# Problems in Binder Design: A Nanobody on an NYN Domain Protein

The surface covered here belongs to an NYN domain-containing protein from the Telluria group. It combines strand residues, many of them aromatic or acidic, with loops that carry nonpolar side chains. The binder is a nanobody. Structures and effects alike are computed, not measured: each effect comes from comparing how a prediction model rates the interfaces.

Target sequence: MINAYAYVDGSNLDGVSSQIAEAFANFLPTWSISSARLVNEKLPRTADLRDDDLPDWNLGLNFEAERLSPTEFDQLVSFLSRTAAETQREFVIGGYGPTYQLAEDWGFIGTHVESPTLQFLRKLLVG

Starting nanobody sequence: QVQLVESGGGSVQAGGSLRLSCAASGSTSNLLTYGWFRQAPGKEREGVAALLDGIDPTYYANSVKGRFTVSLDNAKNTVYLQMNSLKPEDTALYYCAATSGFSADPLRASRYAYWGQGTQVTVSA

Folding the sequences together gives this model.
Amino acid sequence: MINAYAYVDGSNLDGVSSQIAEAFANFLPTWSISSARLVNEKLPRTADLRDDDLPDWNLGLNFEAERLSPTEFDQLVSFLSRTAAETQREFVIGGYGPTYQLAEDWGFIGTHVESPTLQFLRKLLVG
Amino acid sequence: QVQLVESGGGSVQAGGSLRLSCAASGSTSNLLTYGWFRQAPGKEREGVAALLDGIDPTYYANSVKGRFTVSLDNAKNTVYLQMNSLKPEDTALYYCAATSGFSADPLRASRYAYWGQGTQVTVSA
Repeated sequence: MINAYAYVDGSNLDGVSSQIAEAFANFLPTWSISSARLVNEKLPRTADLRDDDLPDWNLGLNFEAERLSPTEFDQLVSFLSRTAAETQREFVIGGYGPTYQLAEDWGFIGTHVESPTLQFLRKLLVG
Repeated sequence: QVQLVESGGGSVQAGGSLRLSCAASGSTSNLLTYGWFRQAPGKEREGVAALLDGIDPTYYANSVKGRFTVSLDNAKNTVYLQMNSLKPEDTALYYCAATSGFSADPLRASRYAYWGQGTQVTVSA
């Protein structure tokens, strides 16, 4: 069982958060992974944040699957890459590792995705 | 749109036990990560224990490993903290927190979207 996420990377999302949330909301009904859910949580300021930091934002999707089909993987990557081009943001795909460790970022998706990144993500998510 | 309500705090003697509860209500279906945090007067808030729904393992601060156990009852949307072998150093206001996002550090408070109001735990020598 893969427990994974695809979130926008970085901070300073106030100007693009609505556009990104809408893009994910429009994508989800077209994707066959029925467990996929929109995540849109602007995190509150806490005592742990420095005064000059913006709060983090969990914005994207969570999903579970035994594995993705090649088509399901390509649909996700194409969607994230297109959204990256439209919003000038990168997205991170990550998840919970098979050794029951902390969640980790597996790869970043921008307007263009490098072949080693695609090969690694495909091996991890498709098999 | 999520409310968290802690209960089960109180006063105990050192070596005693308490069980804290945190009931989640509202839009809870997407919650993934639950954590317990504590803050003693004059100290920074610190992570105590955390879990991810449906994912093993659980996470603990070194100071509570072997003494505290976090668990989740999905039917009741309630997370628990069983605290055994309590020490005066465990005296603090205990907070429940939850979020839908994955976190690289489940004991990091800044990663949690929703917070309870806290329940006091006092351990006397």

Numbering runs sequentially along each chain. On the target, Tyr5, Tyr7 and Tyr96 offer aromatic surface, Leu102 and Ala103 a nonpolar loop, and Glu41, Asp48, Asp51, Glu104 and Asp105 negative charge. In the starting model, the binder's CDR3 does most of the work. Its Phe102 packs on the target's Asn3, Ala4, Tyr5, Asn62 and Tyr96, while Thr99, Ser100 and Gly101 hydrogen-bond to Glu41.

Each mutant is made from the incumbent, the best design so far, and replaces it only if predicted to bind more tightly.

## 1. Y59F

Problem: Tyr59, in the binder's CDR2, packs on the target's Leu102. What happens when Y59F removes its hydroxyl?

Solution: The edit is predicted to be neutral, and the incumbent stays. Phe59 still packs on Leu102 and also reaches the target's Gln101. The aromatic ring probably matters more here than the hydroxyl.

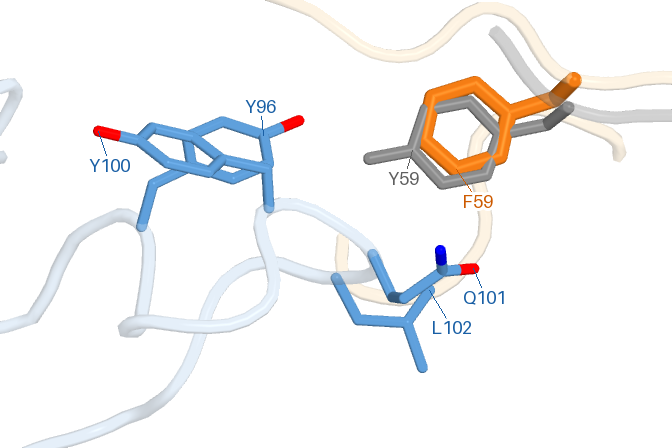
Y59F in close-up, with the old side chain in gray, the new one in orange and the target's Tyr96, Tyr100, Gln101 and Leu102 in blue. Dashes in these pictures mark polar contacts in a single prediction; the text follows the consensus of the predictions, so the two can differ.

## 2. P106V and Y114A

Problem: Two CDR3 residues sit at the margin of the interface: Pro106 lightly touches the target's Leu102, and Tyr114 grazes its Glu41. What do P106V and Y114A do together?

Solution: Computed binding hardly moves, so the incumbent stays. Val106 keeps the light touch on Leu102, while Ala114 has no lasting contact with the target. Both side chains contributed little to begin with, which probably explains the small effect.

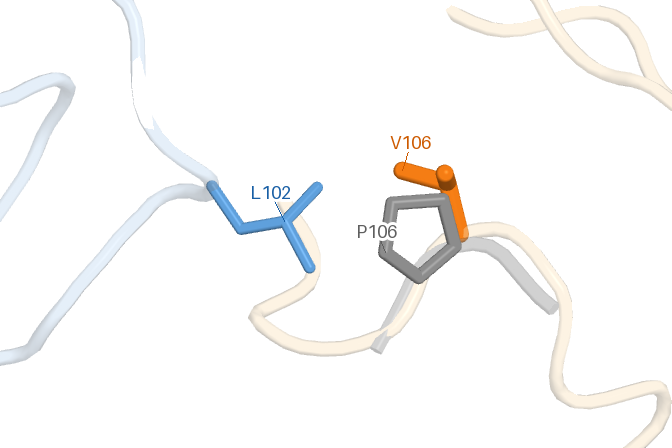
P106V in close-up, with the target's Leu102.

## 3. A104P

Problem: Ala104, in CDR3, makes only slight contact with the target's Leu102 and Ala103. What does A104P do?

Solution: The edit is predicted to be beneficial, and the mutant becomes the incumbent. Yet Pro104 touches the same two residues just as lightly, and the binder's Arg111 loses its salt bridge with the target's Asp56. The contacts do not explain the gain; proline's larger nonpolar side chain may simply suit this spot better.

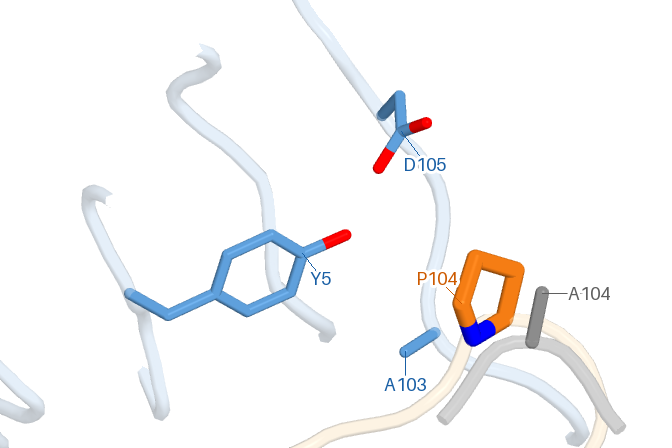
A104P in close-up, with the target's Tyr5, Ala103 and Asp105.

## 4. N30D, L32F, P104A and P106T

Problem: N30D and L32F alter CDR1, where Asn30 lies near the target's Arg37 and Leu32 near its Asn62. In CDR3, P104A restores the original alanine and P106T replaces a proline that now packs on the target's Leu102. What is the joint effect?

Solution: The mutant is predicted to bind more weakly, so the incumbent keeps Pro104. Asp30 gains a salt bridge with Arg37, and Arg111 recovers its own with Asp56. Phe32 only brushes Tyr96, as does Thr106, which gives up the packing on Leu102. Polar threonine may suit that nonpolar contact poorly, but the edits cannot be separated.

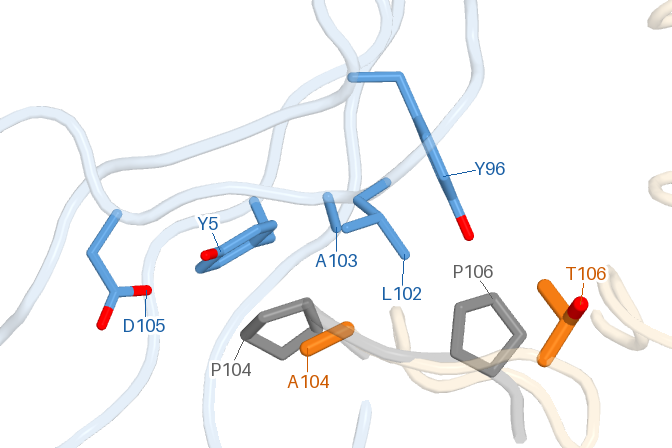
P104A and P106T in close-up, with the target's Tyr5, Tyr96, Leu102, Ala103 and Asp105.

## 5. I55L, Y59W, F102W and Y114F

Problem: In CDR2, Ile55 packs on the target's Asn3 and Tyr96, and Tyr59 packs on Gln101 and Leu102 while hydrogen-bonding to the backbone of Gln101. In CDR3, Phe102 fills the aromatic area and Tyr114 grazes Glu41. What follows from I55L, Y59W, F102W and Y114F?

Solution: The set is predicted to weaken binding greatly, and the incumbent stays. The model does not place this mutant reliably, so its new contacts cannot be read. Tryptophan's greater size may be hard to fit at 59 or 102, though nothing here isolates either edit.

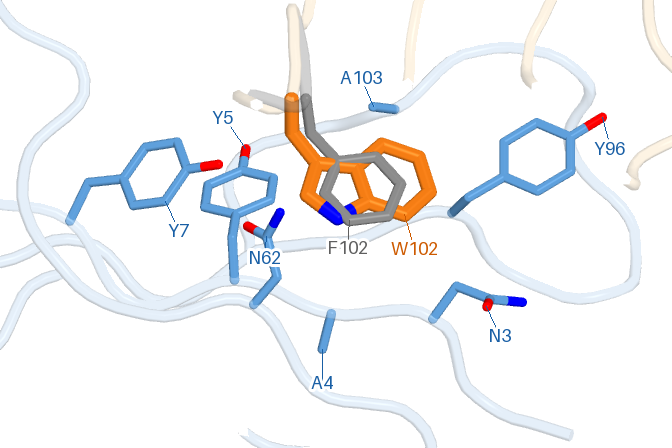
F102W in close-up, with the target's Asn3, Ala4, Tyr5, Tyr7, Asn62, Tyr96 and Ala103.

## 6. P104V and Y112F

Problem: P104V swaps one nonpolar CDR3 side chain for another beside the target's Ala103. Y112F removes a hydroxyl from a CDR3 residue that skims Leu43 and Pro44. Does the pair matter?

Solution: The pair is predicted to be neutral, leaving the incumbent in place. Val104 packs on Ala103 more firmly than Pro104 did, and Phe112 keeps the same slight contacts. Both edits preserve nonpolar character, which may be why little changes.

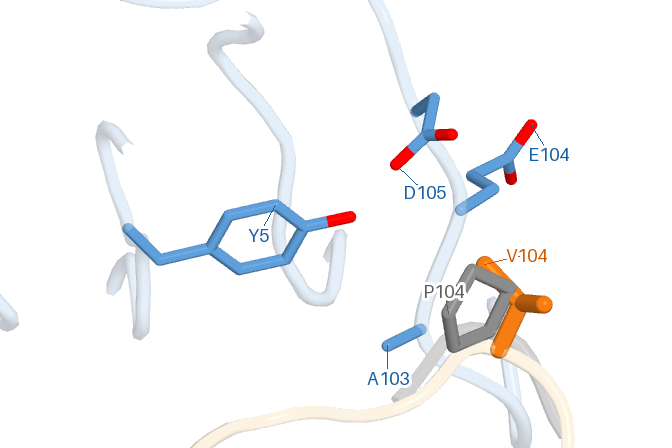
P104V in close-up, with the target's Tyr5, Ala103, Glu104 and Asp105.

## 7. I55T, S100K, F102W and A109L

Problem: I55T puts a polar residue in CDR2 where isoleucine meets Asn3 and Tyr96. In CDR3, S100K places a positive charge by the target's Glu41, F102W enlarges the central aromatic, and A109L extends a side chain near Asp48. What is the net result?

Solution: Computed binding goes down sharply, and the incumbent stays. Once more the mutant's placement is too uncertain to interpret. Ser100 had bonded to Glu41 through both side chain and backbone; any attraction between Lys100 and Glu41 evidently does not rescue the set. The added bulk may be a burden, but the blame cannot be divided.

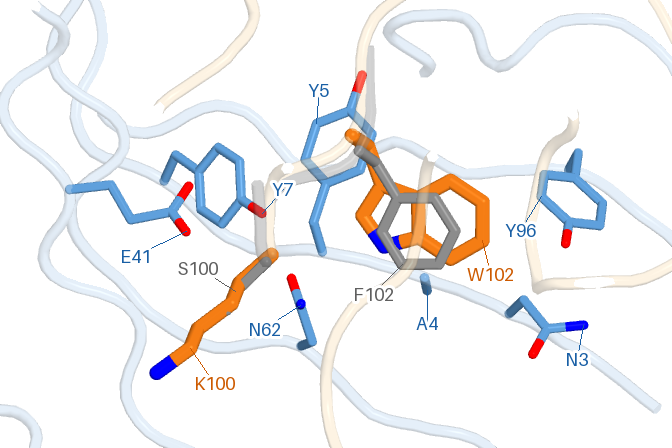
F102W and S100K in close-up, with the target's Asn3, Ala4, Tyr5, Tyr7, Glu41, Asn62 and Tyr96.

## 8. F102H and Y114E

Problem: F102H puts a more polar ring at the centre of CDR3, among the target's Ala4, Tyr5 and Tyr96. Y114E brings a negative charge to a CDR3 position beside the target's Glu41. How does the mutant fare?

Solution: It is predicted to bind more weakly, and the incumbent is kept. No dependable contacts can be listed for either new residue. Histidine's polarity suits a nonpolar contact less well, and Glu114 could repel Glu41; either or both may contribute.

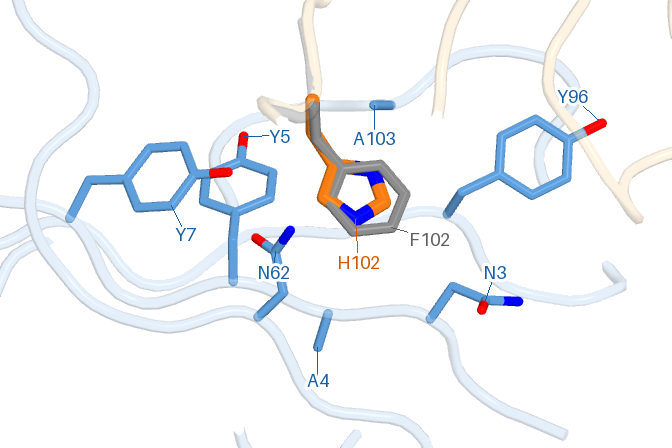
F102H in close-up, with the target's Asn3, Ala4, Tyr5, Tyr7, Asn62, Tyr96 and Ala103.

## 9. T99H

Problem: Thr99, in CDR3, hydrogen-bonds to the target's Glu41 and Asn58. What does T99H, made alone, do?

Solution: The edit is predicted to be strongly deleterious, so Thr99 stays in the incumbent. Where His99 ends up is unclear in the model, so the loss of those bonds cannot be confirmed. Histidine is much larger than threonine, and there may not be room for it.

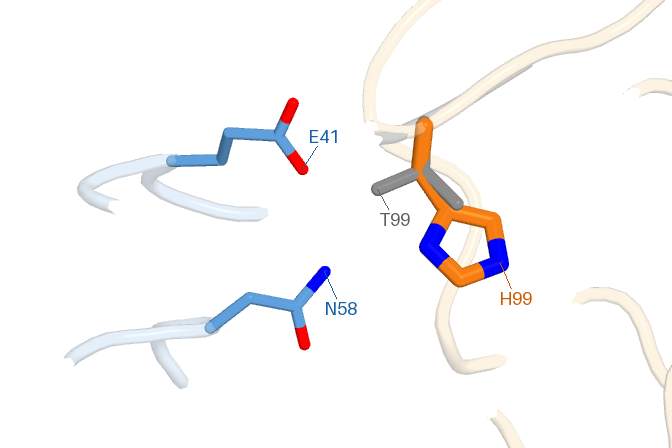
T99H in close-up, with the target's Glu41 and Asn58.

## 10. G101A and F102L

Problem: Two neighbours in CDR3 change. G101A adds a methyl group near the target's Tyr7, Val39, Glu41 and Asn58, and F102L trades an aromatic ring for a smaller, branched side chain. What is the effect?

Solution: The pair is predicted to strengthen binding greatly, and the mutant becomes the incumbent. Ala101 now packs on Tyr7 and Asn58. The binder's Leu102 still packs on Ala4, Tyr5 and Tyr96 and keeps its backbone hydrogen bond to Tyr7, but gives up Asn3 and Asn62. Pro106 also loses its packing on the target's Leu102. The small nonpolar contact at 101 may help, although the two edits are not tested apart.

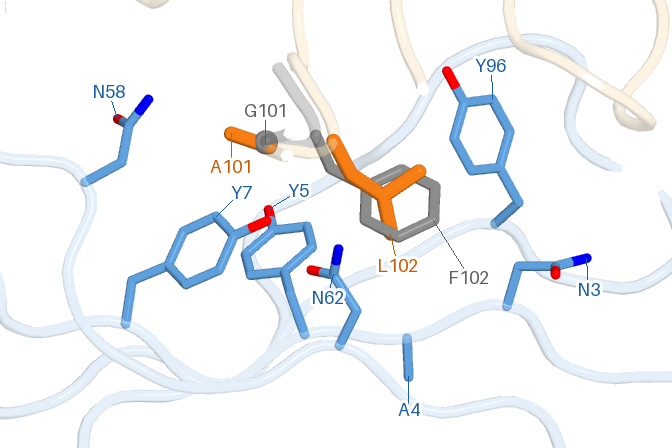
F102L and G101A in close-up, with the target's Asn3, Ala4, Tyr5, Tyr7, Asn58, Asn62 and Tyr96.

## 11. A101G, L102F, P104A and D105G

Problem: A101G, L102F and P104A return three CDR3 positions to their starting residues. D105G removes a charge from a binder residue with no steady target contact. What happens?

Solution: The mutant is predicted to bind much more weakly, and the incumbent stays. Phe102 regains Asn3 and Asn62, Gly101 regains a backbone hydrogen bond to Glu41, and Arg111 regains its salt bridge with Asp56. Against that, the packing of Ala101 disappears, and Arg111 loses its packing on Pro55 and its backbone bond to Asn58. Losing nonpolar contact at 101 may contribute; a longer contact list evidently does not guarantee a better prediction.

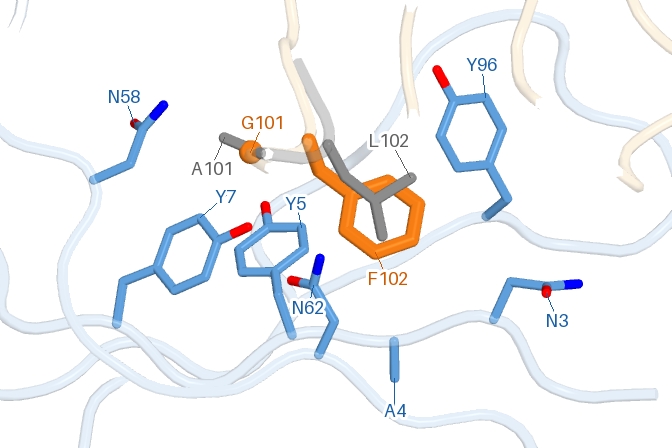
L102F and A101G in close-up, with the target's Asn3, Ala4, Tyr5, Tyr7, Asn58, Asn62 and Tyr96.

## 12. I55L and S100V

Problem: I55L reshapes a nonpolar CDR2 side chain that packs on the target's Asn3. S100V replaces a CDR3 hydroxyl that hydrogen-bonds to Glu41. What is the outcome?

Solution: Computed binding goes down, so the incumbent remains. Leu55 packs on both Asn3 and Tyr96. Val100 packs on Val39 and Glu41 and keeps the backbone bonds to Glu41 and Asn62, but the side-chain bond is gone. A nonpolar side chain probably suits the charged Glu41 poorly, though I55L may share the cost.

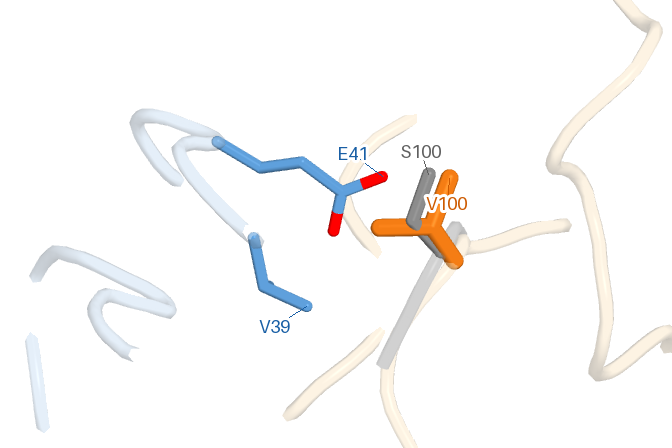
S100V in close-up, with the target's Val39 and Glu41.

## 13. S100E

Problem: S100E, alone, sets a negative charge in CDR3 close to the target's own Glu41. Is the penalty large?

Solution: No clear change is predicted, and the incumbent stays. Glu100 loses the side-chain bond and sits near a like charge, yet it packs on Glu41 and keeps the backbone bonds to Glu41 and Asn62. Tyr59 also gains packing on Gln101. These added contacts may offset the repulsion.

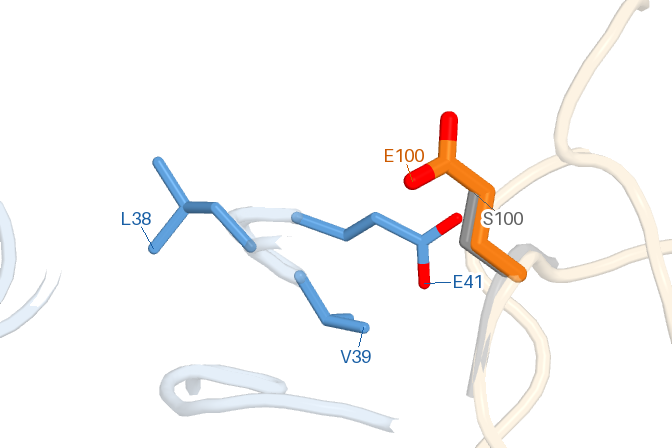
S100E in close-up, with the target's Leu38, Val39 and Glu41.

## 14. T33R, L52V, D53R and S110G

Problem: T33R in CDR1 and D53R in CDR2 change residues without steady target contact. L52V trims a CDR2 side chain that packs on Tyr96, and S110G trims a CDR3 residue lightly touching Leu43, Leu49 and Leu54. What do they do together?

Solution: The set is predicted to be beneficial, and the mutant becomes the incumbent. Neither arginine gains a steady contact, Val52 only skims Tyr96, and Gly110 keeps its light touches. Elsewhere, Pro104 now packs on Ala103 and Glu104, and Pro106 on the target's Leu102, while Ile55 loses Asn3 and the binder's Leu102 loses Ala4. The added positive charge may favor this acidic surface from a distance, but no edit is isolated.

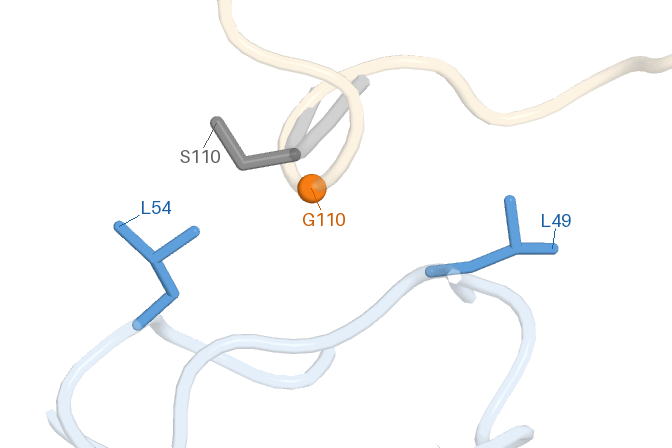
S110G in close-up, with the target's Leu49 and Leu54.

## 15. I55V, S100T, Y112F and A113Y

Problem: I55V shortens the CDR2 side chain on Tyr96. In CDR3, S100T adds a methyl group beside Glu41, Y112F drops a hydroxyl near Leu43 and Pro44, and A113Y greatly enlarges a residue that packs on Glu41. What results?

Solution: The mutant is predicted to bind much more weakly, and the incumbent stays. Many contacts persist or grow: Val55 packs on Tyr96 and Tyr100, Thr100 keeps all of serine's bonds, Phe112 keeps its light touches, Tyr113 adds Lys42, and Val52 packs on Tyr96. However, Thr99 loses its bond to Asn58 and Pro104 its packing on Ala103. The bulk of Tyr113 may disturb its surroundings, but this remains a guess.

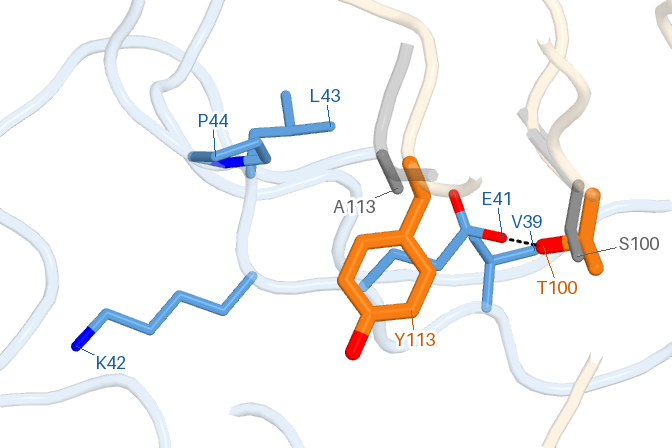
S100T and A113Y in close-up, with the target's Val39, Glu41, Lys42, Leu43 and Pro44.

## 16. A101G, L102F, P104A and G110S

Problem: A101G, L102F and P104A again restore starting residues in CDR3, this time with G110S, which puts back a serine near Leu43. How does the mutant compare?

Solution: It is predicted to weaken binding greatly, so the incumbent stays. Phe102 packs widely, from Asn3 to Ala103, Gly101 regains its backbone bond to Glu41, Val52 packs on Tyr96, and Arg111 pairs with Asp56. Ser110 merely touches Leu43 and Thr46. Lost are Ala101's packing, Pro104's packing on Ala103, Glu104 and Asp105, Arg45's salt bridge with Asp48, Thr99's bond to Asn58, and Arg111's packing on Leu54. The smaller side chains at 101 and 104 may leave nonpolar contact unmade.

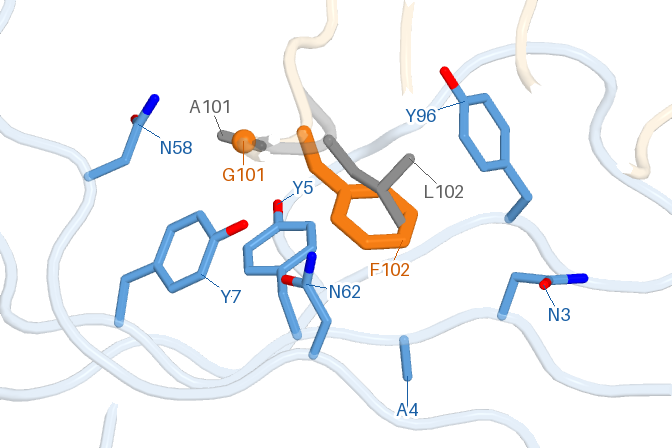
L102F and A101G in close-up, with the target's Asn3, Ala4, Tyr5, Tyr7, Asn58, Asn62 and Tyr96.

## The Design That Remains

The overall best is the mutant from problem 14, which also carries A104P, G101A and F102L. It is predicted to bind far more tightly than the start.

Final nanobody sequence: QVQLVESGGGSVQAGGSLRLSCAASGSTSNLLRYGWFRQAPGKEREGVAALVRGIDPTYYANSVKGRFTVSLDNAKNTVYLQMNSLKPEDTALYYCAATSALSPDPLRAGRYAYWGQGTQVTVSA

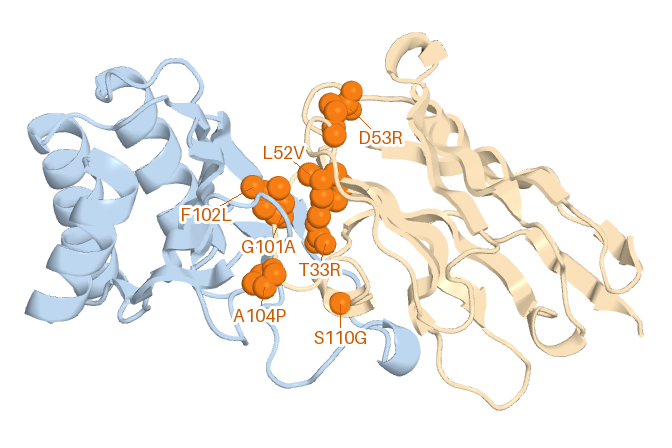
The whole final complex, with the target in pale blue, the binder in pale orange and the side chains that differ from the start as orange spheres.

## What This Target Wants from a Binder

The predictions favor a CDR3 built from compact, well-matched side chains. Thr99, bonded to Glu41 and Asn58, has the clearest support, since histidine alone is costly there. Position 100 favors a polar residue beside Glu41: serine serves well and glutamate is tolerated, while valine appears only in a weaker pair.

Alanine at 101 and leucine at 102 are favored together over glycine and phenylalanine, against Tyr7, Asn58, Tyr5 and Tyr96. Tryptophan and histidine at 102 occur only in weaker mutants, always with other edits. At 104, proline beats alanine and valine seems to be tolerated; at 106, a nonpolar residue facing the target's Leu102 looks sensible.

In CDR2, an aromatic residue at 59 suits the Gln101 and Leu102 loop, with phenylalanine as good as tyrosine. Ile55 is best left alone, as every set that changes it is weaker, though none isolates it. Arginines 45 and 108 form salt bridges with Asp48 and Asp51 in the final model, but neither is tested by an edit.

What to avoid is bulk at 99 and, more tentatively, at 113, and judging a design by its number of contacts alone.